User: The target is a bacterial Rieske domain-containing protein: MIERSEALRSKPVGKAAGESTVRIDLGTPSEVRARLPFCINFAGNTWRLCAVDDELVVHDAVCPHALGPLVDEPTEAEQPGQVECPWHGFRFDVRTGRSSDGRRLRLRTPPRLVEDTASGTLTLVMR

The starting nanobody, numbered sequentially along its chain: QVQLVESGGGLVQPGRSLRLSCAASGYSIRYFTPAWYRQAPGKQRELVASIRANGRTYYADSVKGRFTISRDNGKNTVYLQMNSLKPEDTAVYYCNVNPGSYWGQGTQVTVSS

Here is the predicted structure of the unmutated complex.
Amino acid sequence: MIERSEALRSKPVGKAAGESTVRIDLGTPSEVRARLPFCINFAGNTWRLCAVDDELVVHDAVCPHALGPLVDEPTEAEQPGQVECPWHGFRFDVRTGRSSDGRRLRLRTPPRLVEDTASGTLTLVMR
Amino acid sequence: QVQLVESGGGLVQPGRSLRLSCAASGYSIRYFTPAWYRQAPGKQRELVASIRANGRTYYADSVKGRFTISRDNGKNTVYLQMNSLKPEDTAVYYCNVNPGSYWGQGTQVTVSS
């Protein structure tokens, strides 16, 4: 059951009031790729964009343990697509958001990265 | 709340140098990848240079070897040293830290005899 909107009072209840979907245009794919990896503040949180095997990936830039920065790849990673918090050494897989170091933490679900076919730009979208 | 202030532009002869600065306030640039863009009249904005948190840089082919981006996290400032300027470098230069949202006002660079 989804909550309702207050916009239509006669039977009002539905989607979140005020802001149901937010988006930010990042620019063309080539501009985005030339700047990777980077952090971005969006929708009240800090996210990180990177490329793993040429695939664009978005993940939470904030470690769930103590809120440290997830902006560095581990120096001796066994697989690509990992980030490590420098405060306590927690490691995460950037694609799944799951711990990759035997611990049991999980990153928040990131915004979606979509390509706007009309403009040819990449956009982050969050509900 | 968040503010970017570009400075350092001007009118110079070909072959001369300029140094652009971008001072950020309202949040720390430390974990971001600041970038310089430029836009000439009638043209699309283009990425000129960027500098990652770890110091690694990117340059557009048209400026490689002539431009140098740097950062000073303690001053929350990004720089663009532009050497061997050419008329085709004429543009408004913009600093950007948070992609898609925070832009400075721009600083005009004009290279002309």

All structures here, and all gains or losses in binding, are computed rather than measured.

The first step is Tyr31Asp, in the nanobody's CDR1, where the tyrosine rests on the target's Pro69 and Val71. What happens?

Advisor: The variant is predicted to bind far worse, with no reliable pose. A short, charged aspartate is probably a poor substitute for a ring against these nonpolar residues.

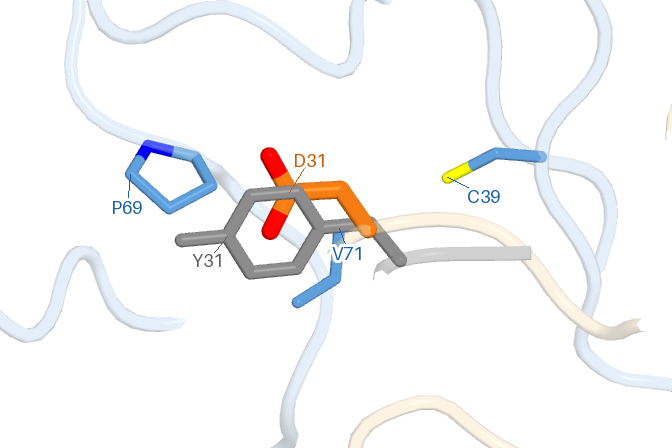
Tyr31Asp near Cys39, Pro69 and Val71, with the old side chain gray, the new one orange and target residues blue. Dashes in these pictures mark polar contacts in a single prediction; the text goes by what most predictions agree on, which may be fewer bonds.

User: What about Asn96Ser in CDR3? The asparagine hydrogen-bonds to the target's Arg35 through both backbone and side chain.

Advisor: Predicted binding is far worse, and the placement is uncertain. Serine may be too short to reproduce the amide's bond.

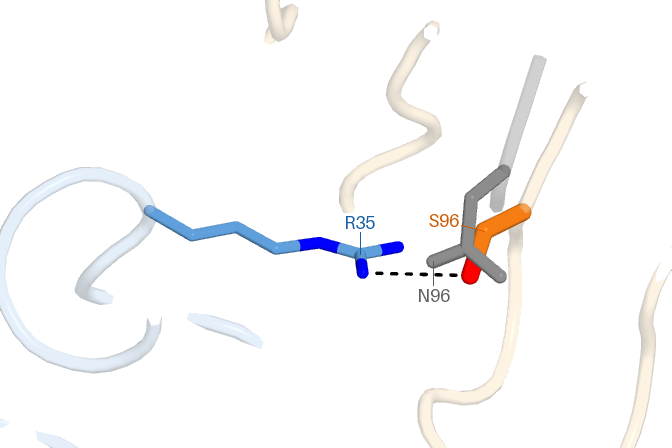
Asn96Ser beside the target's Arg35.

User: Ala35 in CDR1 lies against the target's Arg35. How does Ala35Pro fare?

Advisor: It is expected to bind far worse, and no dependable complex emerges. Proline constrains the backbone and lacks an amide hydrogen, which could distort this strand.

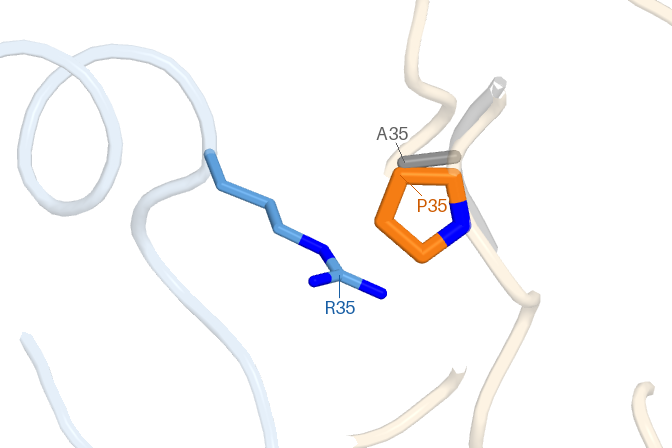
Ala35Pro and the target's Arg35, overlaid on the baseline pose.

User: Next are Tyr27Arg and Thr33Met, both in CDR1. Tyr27 grazes the target's Asn41, while Thr33 contacts its Arg35 and Phe38 and hydrogen-bonds to Arg35 and the Pro37 backbone.

Advisor: Together they are predicted to bind far worse, without a trustworthy pose. Losing threonine's hydroxyl is a plausible cause, but arginine could also contribute.

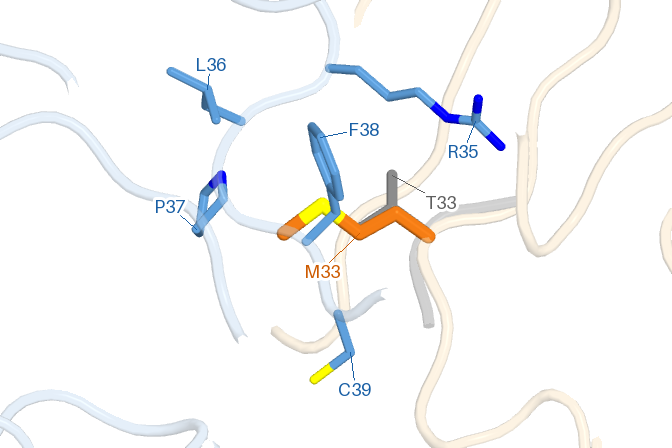
Thr33Met overlaid on the baseline pose near target residues Arg35, Pro37 and Phe38.

User: And Arg52Tyr with Gly100Phe? Arg52 in CDR2 touches the target's Pro37 and hydrogen-bonds to its Leu36 backbone; Gly100 in CDR3 skims its Ile24 and Asp25.

Advisor: Modelled binding is far worse, leaving no credible contacts to inspect. Either new ring might fit poorly.

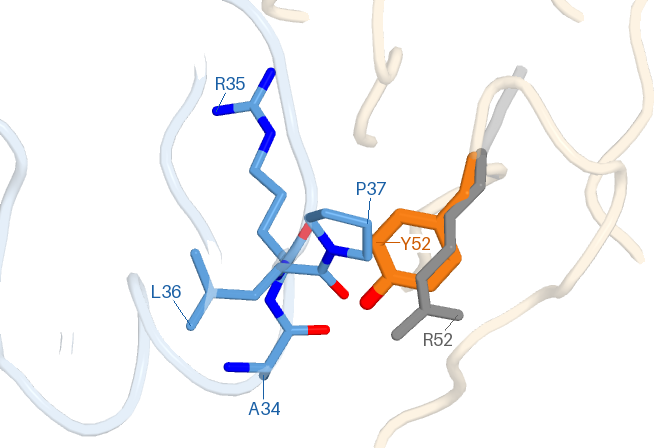
Arg52Tyr overlaid on the baseline pose near the target's Leu36 and Pro37.

User: Suppose Gly100Phe comes with Asn98Trp instead. Asn98, in CDR3, lies on the target's Ile40 and Asn41 and hydrogen-bonds to the Asn41 backbone.

Advisor: That pair is predicted to bind far worse, with no settled pose. Two bulky rings may crowd the loop against the target's strand.

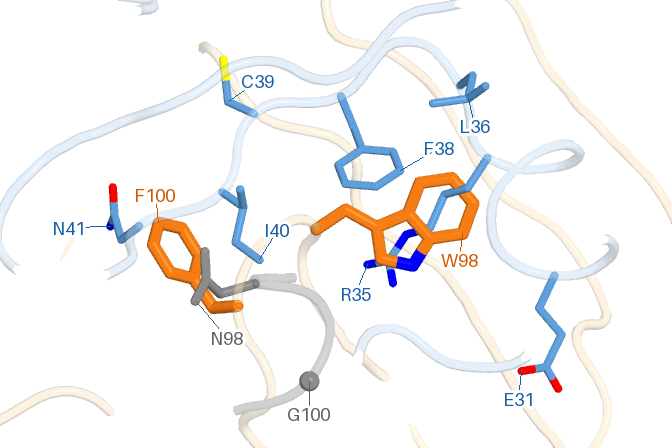
Asn98Trp and Gly100Phe overlaid on the baseline pose near target residues Phe38, Ile40 and Asn41.

User: How about Tyr31Leu with Ser50Arg? Tyr31 covers the target's Pro69 and Val71, and Ser50 in CDR2 brushes its Ala34 and Arg35.

Advisor: The prediction is far worse binding and an unresolved pose. Leucine may cover less than the ring, or the new arginine may repel the target's Arg35.

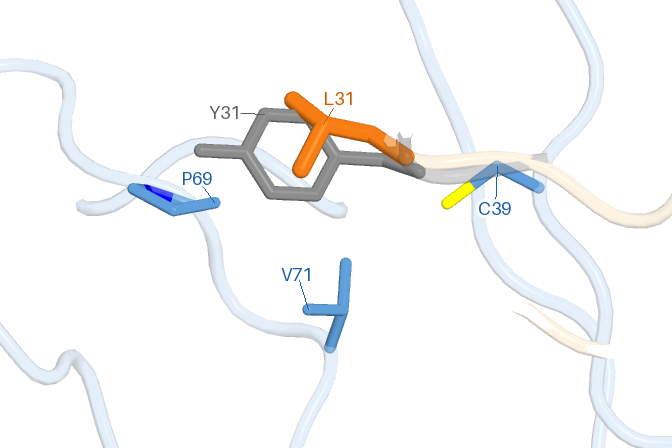
Tyr31Leu overlaid on the baseline pose near the target's Pro69 and Val71.

User: Now Tyr58His and Asn96Phe. Tyr58 in CDR2 leans on the target's Ala34, and Asn96 bonds to its Arg35.

Advisor: This variant is expected to bind far worse and cannot be placed reliably. Phenylalanine cannot replace the amide's hydrogen bond, though histidine's share of the loss is unknown.

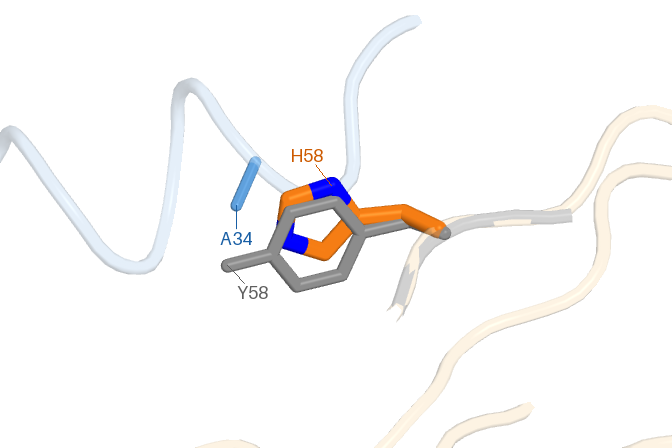
Tyr58His overlaid on the baseline pose beside the target's Ala34.

User: What do Ala35Gly and Tyr58Phe do? The original residues touch the target's Arg35 and Ala34, respectively.

Advisor: They are predicted to bind worse. The pose shifts: Phe58 still meets Ala34, but Gly35 hardly reaches the target's Arg35, and the nanobody's Val97 loses its backbone hydrogen bond to that arginine. Alanine's methyl may help seat it, although neither change is tested alone.

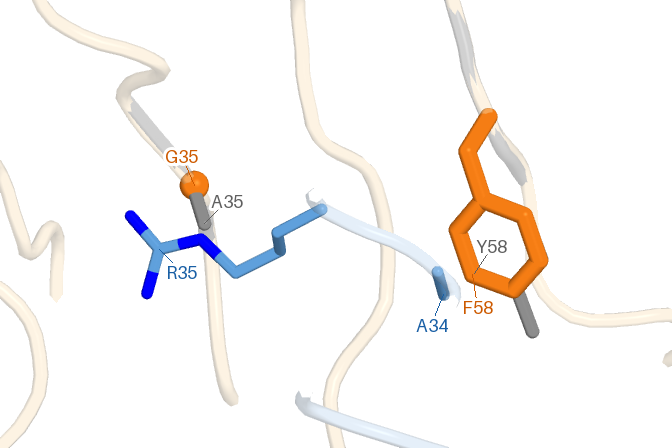
Ala35Gly and Tyr58Phe near the target's Ala34 and Arg35, with the old binder laid onto the new pose.

User: What about Ser50Glu alone, where serine just brushes the target's Ala34 and Arg35?

Advisor: Predicted binding is worse, with no convincing pose. Opposite charge near Arg35 is apparently not enough; perhaps there is little room for a longer side chain.

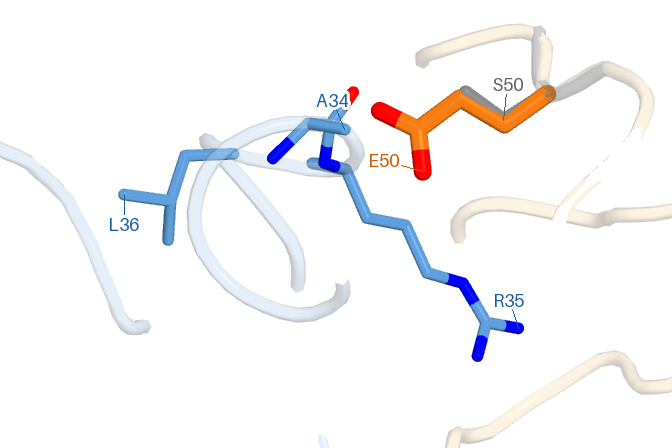
Ser50Glu overlaid on the baseline pose near the target's Ala34, Arg35 and Leu36.

User: Next come Asn96Gln and Pro99Gln in CDR3. Asn96 bonds to the target's Arg35, and Pro99 nestles against its Arg35, Phe38 and Ile40.

Advisor: The pair is computed to bind far worse, and its position is uncertain. The longer amide at 96 may miss its partner, while replacing proline could cost rigidity and nonpolar contact.

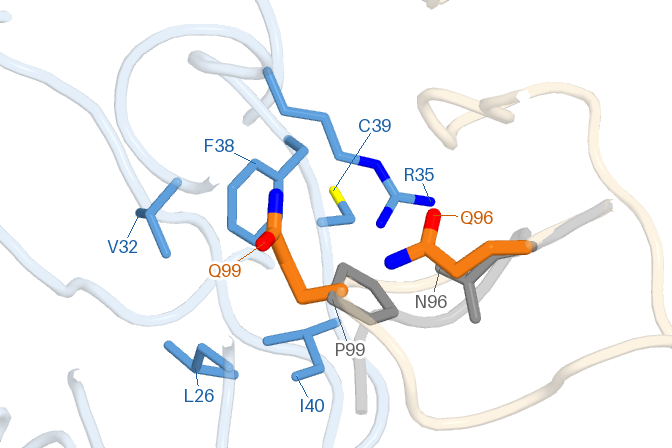
Asn96Gln and Pro99Gln overlaid on the baseline pose near target residues Arg35, Phe38 and Ile40.

User: And Arg52His with Tyr58Trp? Arg52 meets the target's Pro37 and Leu36 backbone, and Tyr58 its Ala34.

Advisor: This pair is predicted to bind better and becomes the baseline. His52 rests on Pro37 and hydrogen-bonds to its backbone, Trp58 lies on Ala34, and the nanobody's framework Leu47 gains contact with the target's Glu31. A compact polar ring and a broader aromatic may fit this helix and loop more closely, but the credit cannot be divided.

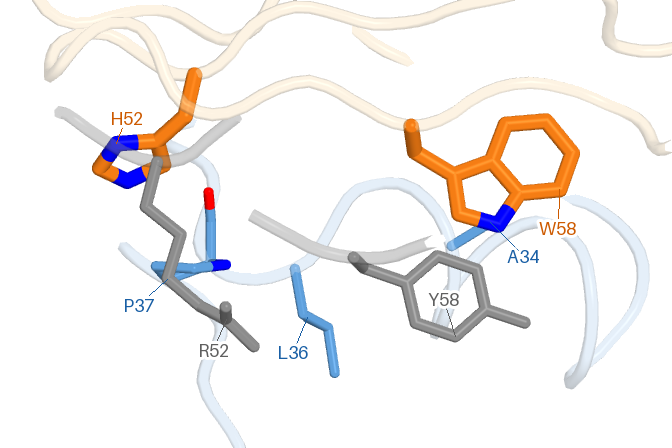
Arg52His and Tyr58Trp near the target's Ala34, Leu36 and Pro37.

User: On that baseline, what does Tyr27Asp do? The tyrosine only grazes the target's Asn41.

Advisor: It is predicted to bind better and is carried forward with His52 and Trp58. Asp27 forms a salt bridge with the target's Arg9. The nanobody's Ser28 now touches the target's Glu6, and its Arg30 forms a salt bridge with that glutamate. Complementary charges seem to draw CDR1 onto this loop, which could also help explain the loss in the pair containing Tyr27Arg.

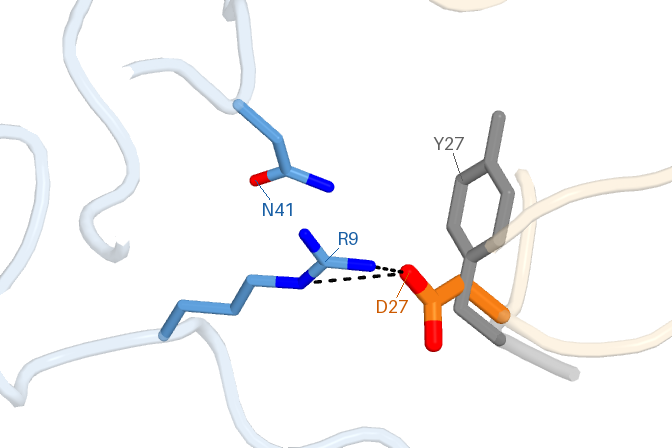
Tyr27Asp near the target's Arg9 and Asn41.

User: How do Phe32Tyr and Thr33Trp fare in CDR1? Phe32 spans the target's Cys39, Ile40 and Asn41; Thr33 engages its Arg35, Pro37 and Phe38.

Advisor: They are expected to bind far worse than the new baseline, with no reliable pose. Tryptophan, like methionine, adds bulk and removes threonine's hydroxyl, though tyrosine's extra hydroxyl might also interfere.

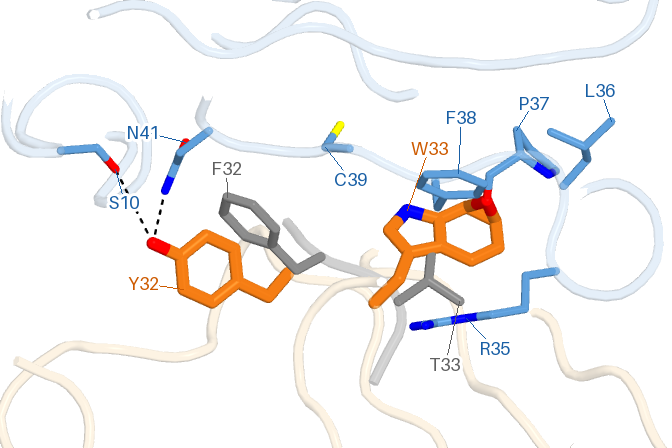
Phe32Tyr and Thr33Trp near target residues Arg35, Pro37, Phe38, Cys39 and Asn41.

User: What about Ser50Val with Gly100Lys? Ser50 lightly touches the target's Ala34 and Arg35, and Gly100 its Ile24 and Asp25.

Advisor: Modelled binding is far worse, and no clear arrangement emerges. Every substitution tried at either position adds bulk, so space may be tight, but these two effects cannot be separated.

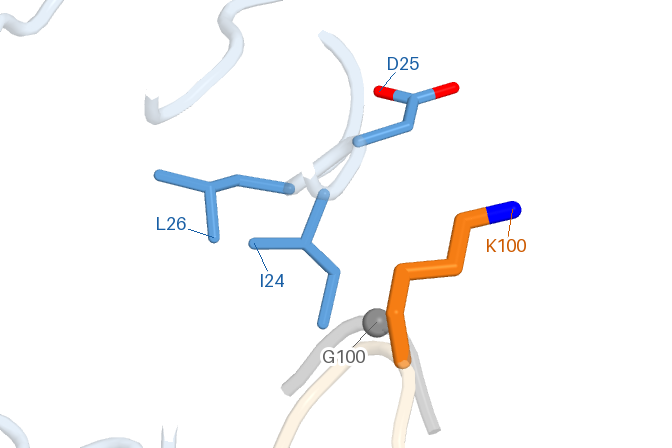
Gly100Lys near the target's Ile24, Asp25 and Leu26.

User: And Asn98Glu alone? The asparagine touches the target's Ile40 and bonds to its Asn41 backbone.

Advisor: It is predicted to bind far worse, without a dependable pose. Glutamate is longer, charged and normally unable to donate a side-chain hydrogen bond, so the site probably prefers a compact, neutral amide.

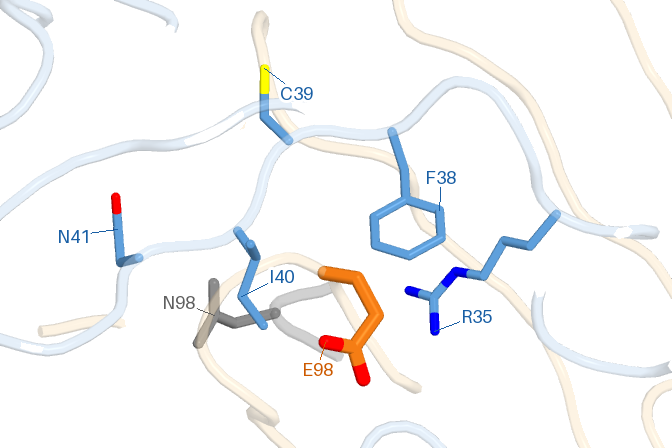
Asn98Glu overlaid on the baseline pose near the target's Ile40 and Asn41.

User: What does Asn96Tyr do to the residue bonded to the target's Arg35?

Advisor: Predicted binding is far worse, with the pose in doubt. Smaller, longer and aromatic replacements all accompany losses, suggesting that asparagine's particular reach and polarity matter.

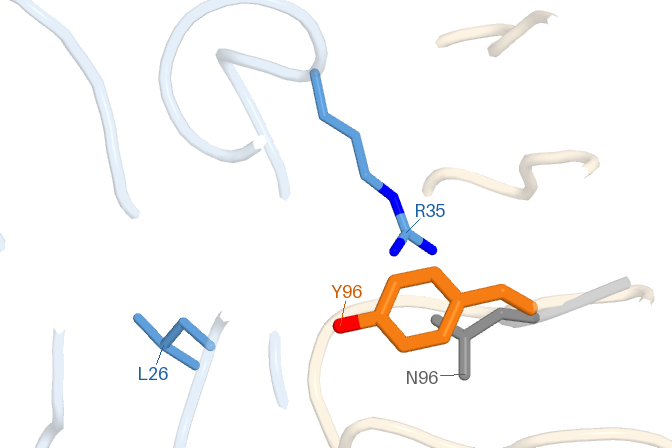
Asn96Tyr overlaid on the baseline pose near the target's Leu26 and Arg35.

User: How about Phe32Leu, replacing the ring on the target's Cys39, Ile40 and Asn41?

Advisor: It is computed to bind far worse. Leucine keeps Cys39 and Ile40 but loses Asn41, and the pose shifts. The nanobody's Ser28 and Arg30 leave Glu6, and its Tyr31 leaves Val71. New contacts, from its Leu47 to the target's Ala34 and a salt bridge from its Arg56 to Asp72, do not compensate. The flat ring probably holds CDR1 in position.

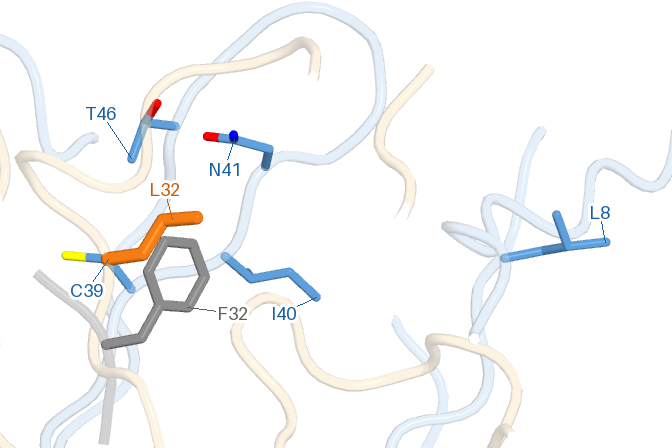
Phe32Leu near the target's Cys39, Ile40 and Asn41.

User: Which design is best overall?

Advisor: The one carrying Tyr27Asp, Arg52His and Tyr58Trp, which has a confidently modelled interface and is predicted to bind far better than the start: QVQLVESGGGLVQPGRSLRLSCAASGDSIRYFTPAWYRQAPGKQRELVASIHANGRTWYADSVKGRFTISRDNGKNTVYLQMNSLKPEDTAVYYCNVNPGSYWGQGTQVTVSS

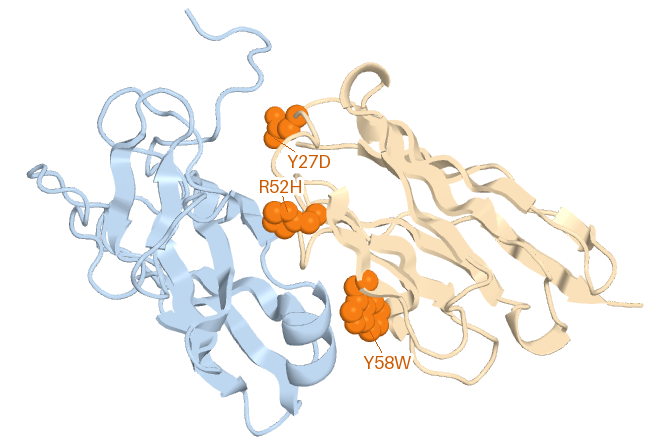
The final complex, with the target pale blue, the binder pale orange and the changed side chains as orange spheres.

User: What does this target want from a binder?

Advisor: The predictions favor surrounding the target's Arg35 with hydrogen bonds, from the nanobody's Thr33, Tyr37, Asn96 and Val97, and with close packing from its Ala35 and Pro99. Along the target's strand from Cys39 to Asn41, they favor phenylalanine at binder position 32 and asparagine at 98. Tyrosine at 31 suits the nonpolar Leu8, Pro69 and Val71.

The predicted gains come at the edges: an acid at binder position 27 facing the target's Arg9, accompanied by the binder's Arg30 pairing with Glu6, and histidine at 52 together with tryptophan at 58, over Pro37 and Ala34.

The predictions argue against replacing Asn96, shrinking Phe32, putting an acid at 31 or 98, or putting proline at 35. Extra bulk at 33, 50 and 100 also looks unfavorable, though that evidence comes mostly from paired changes.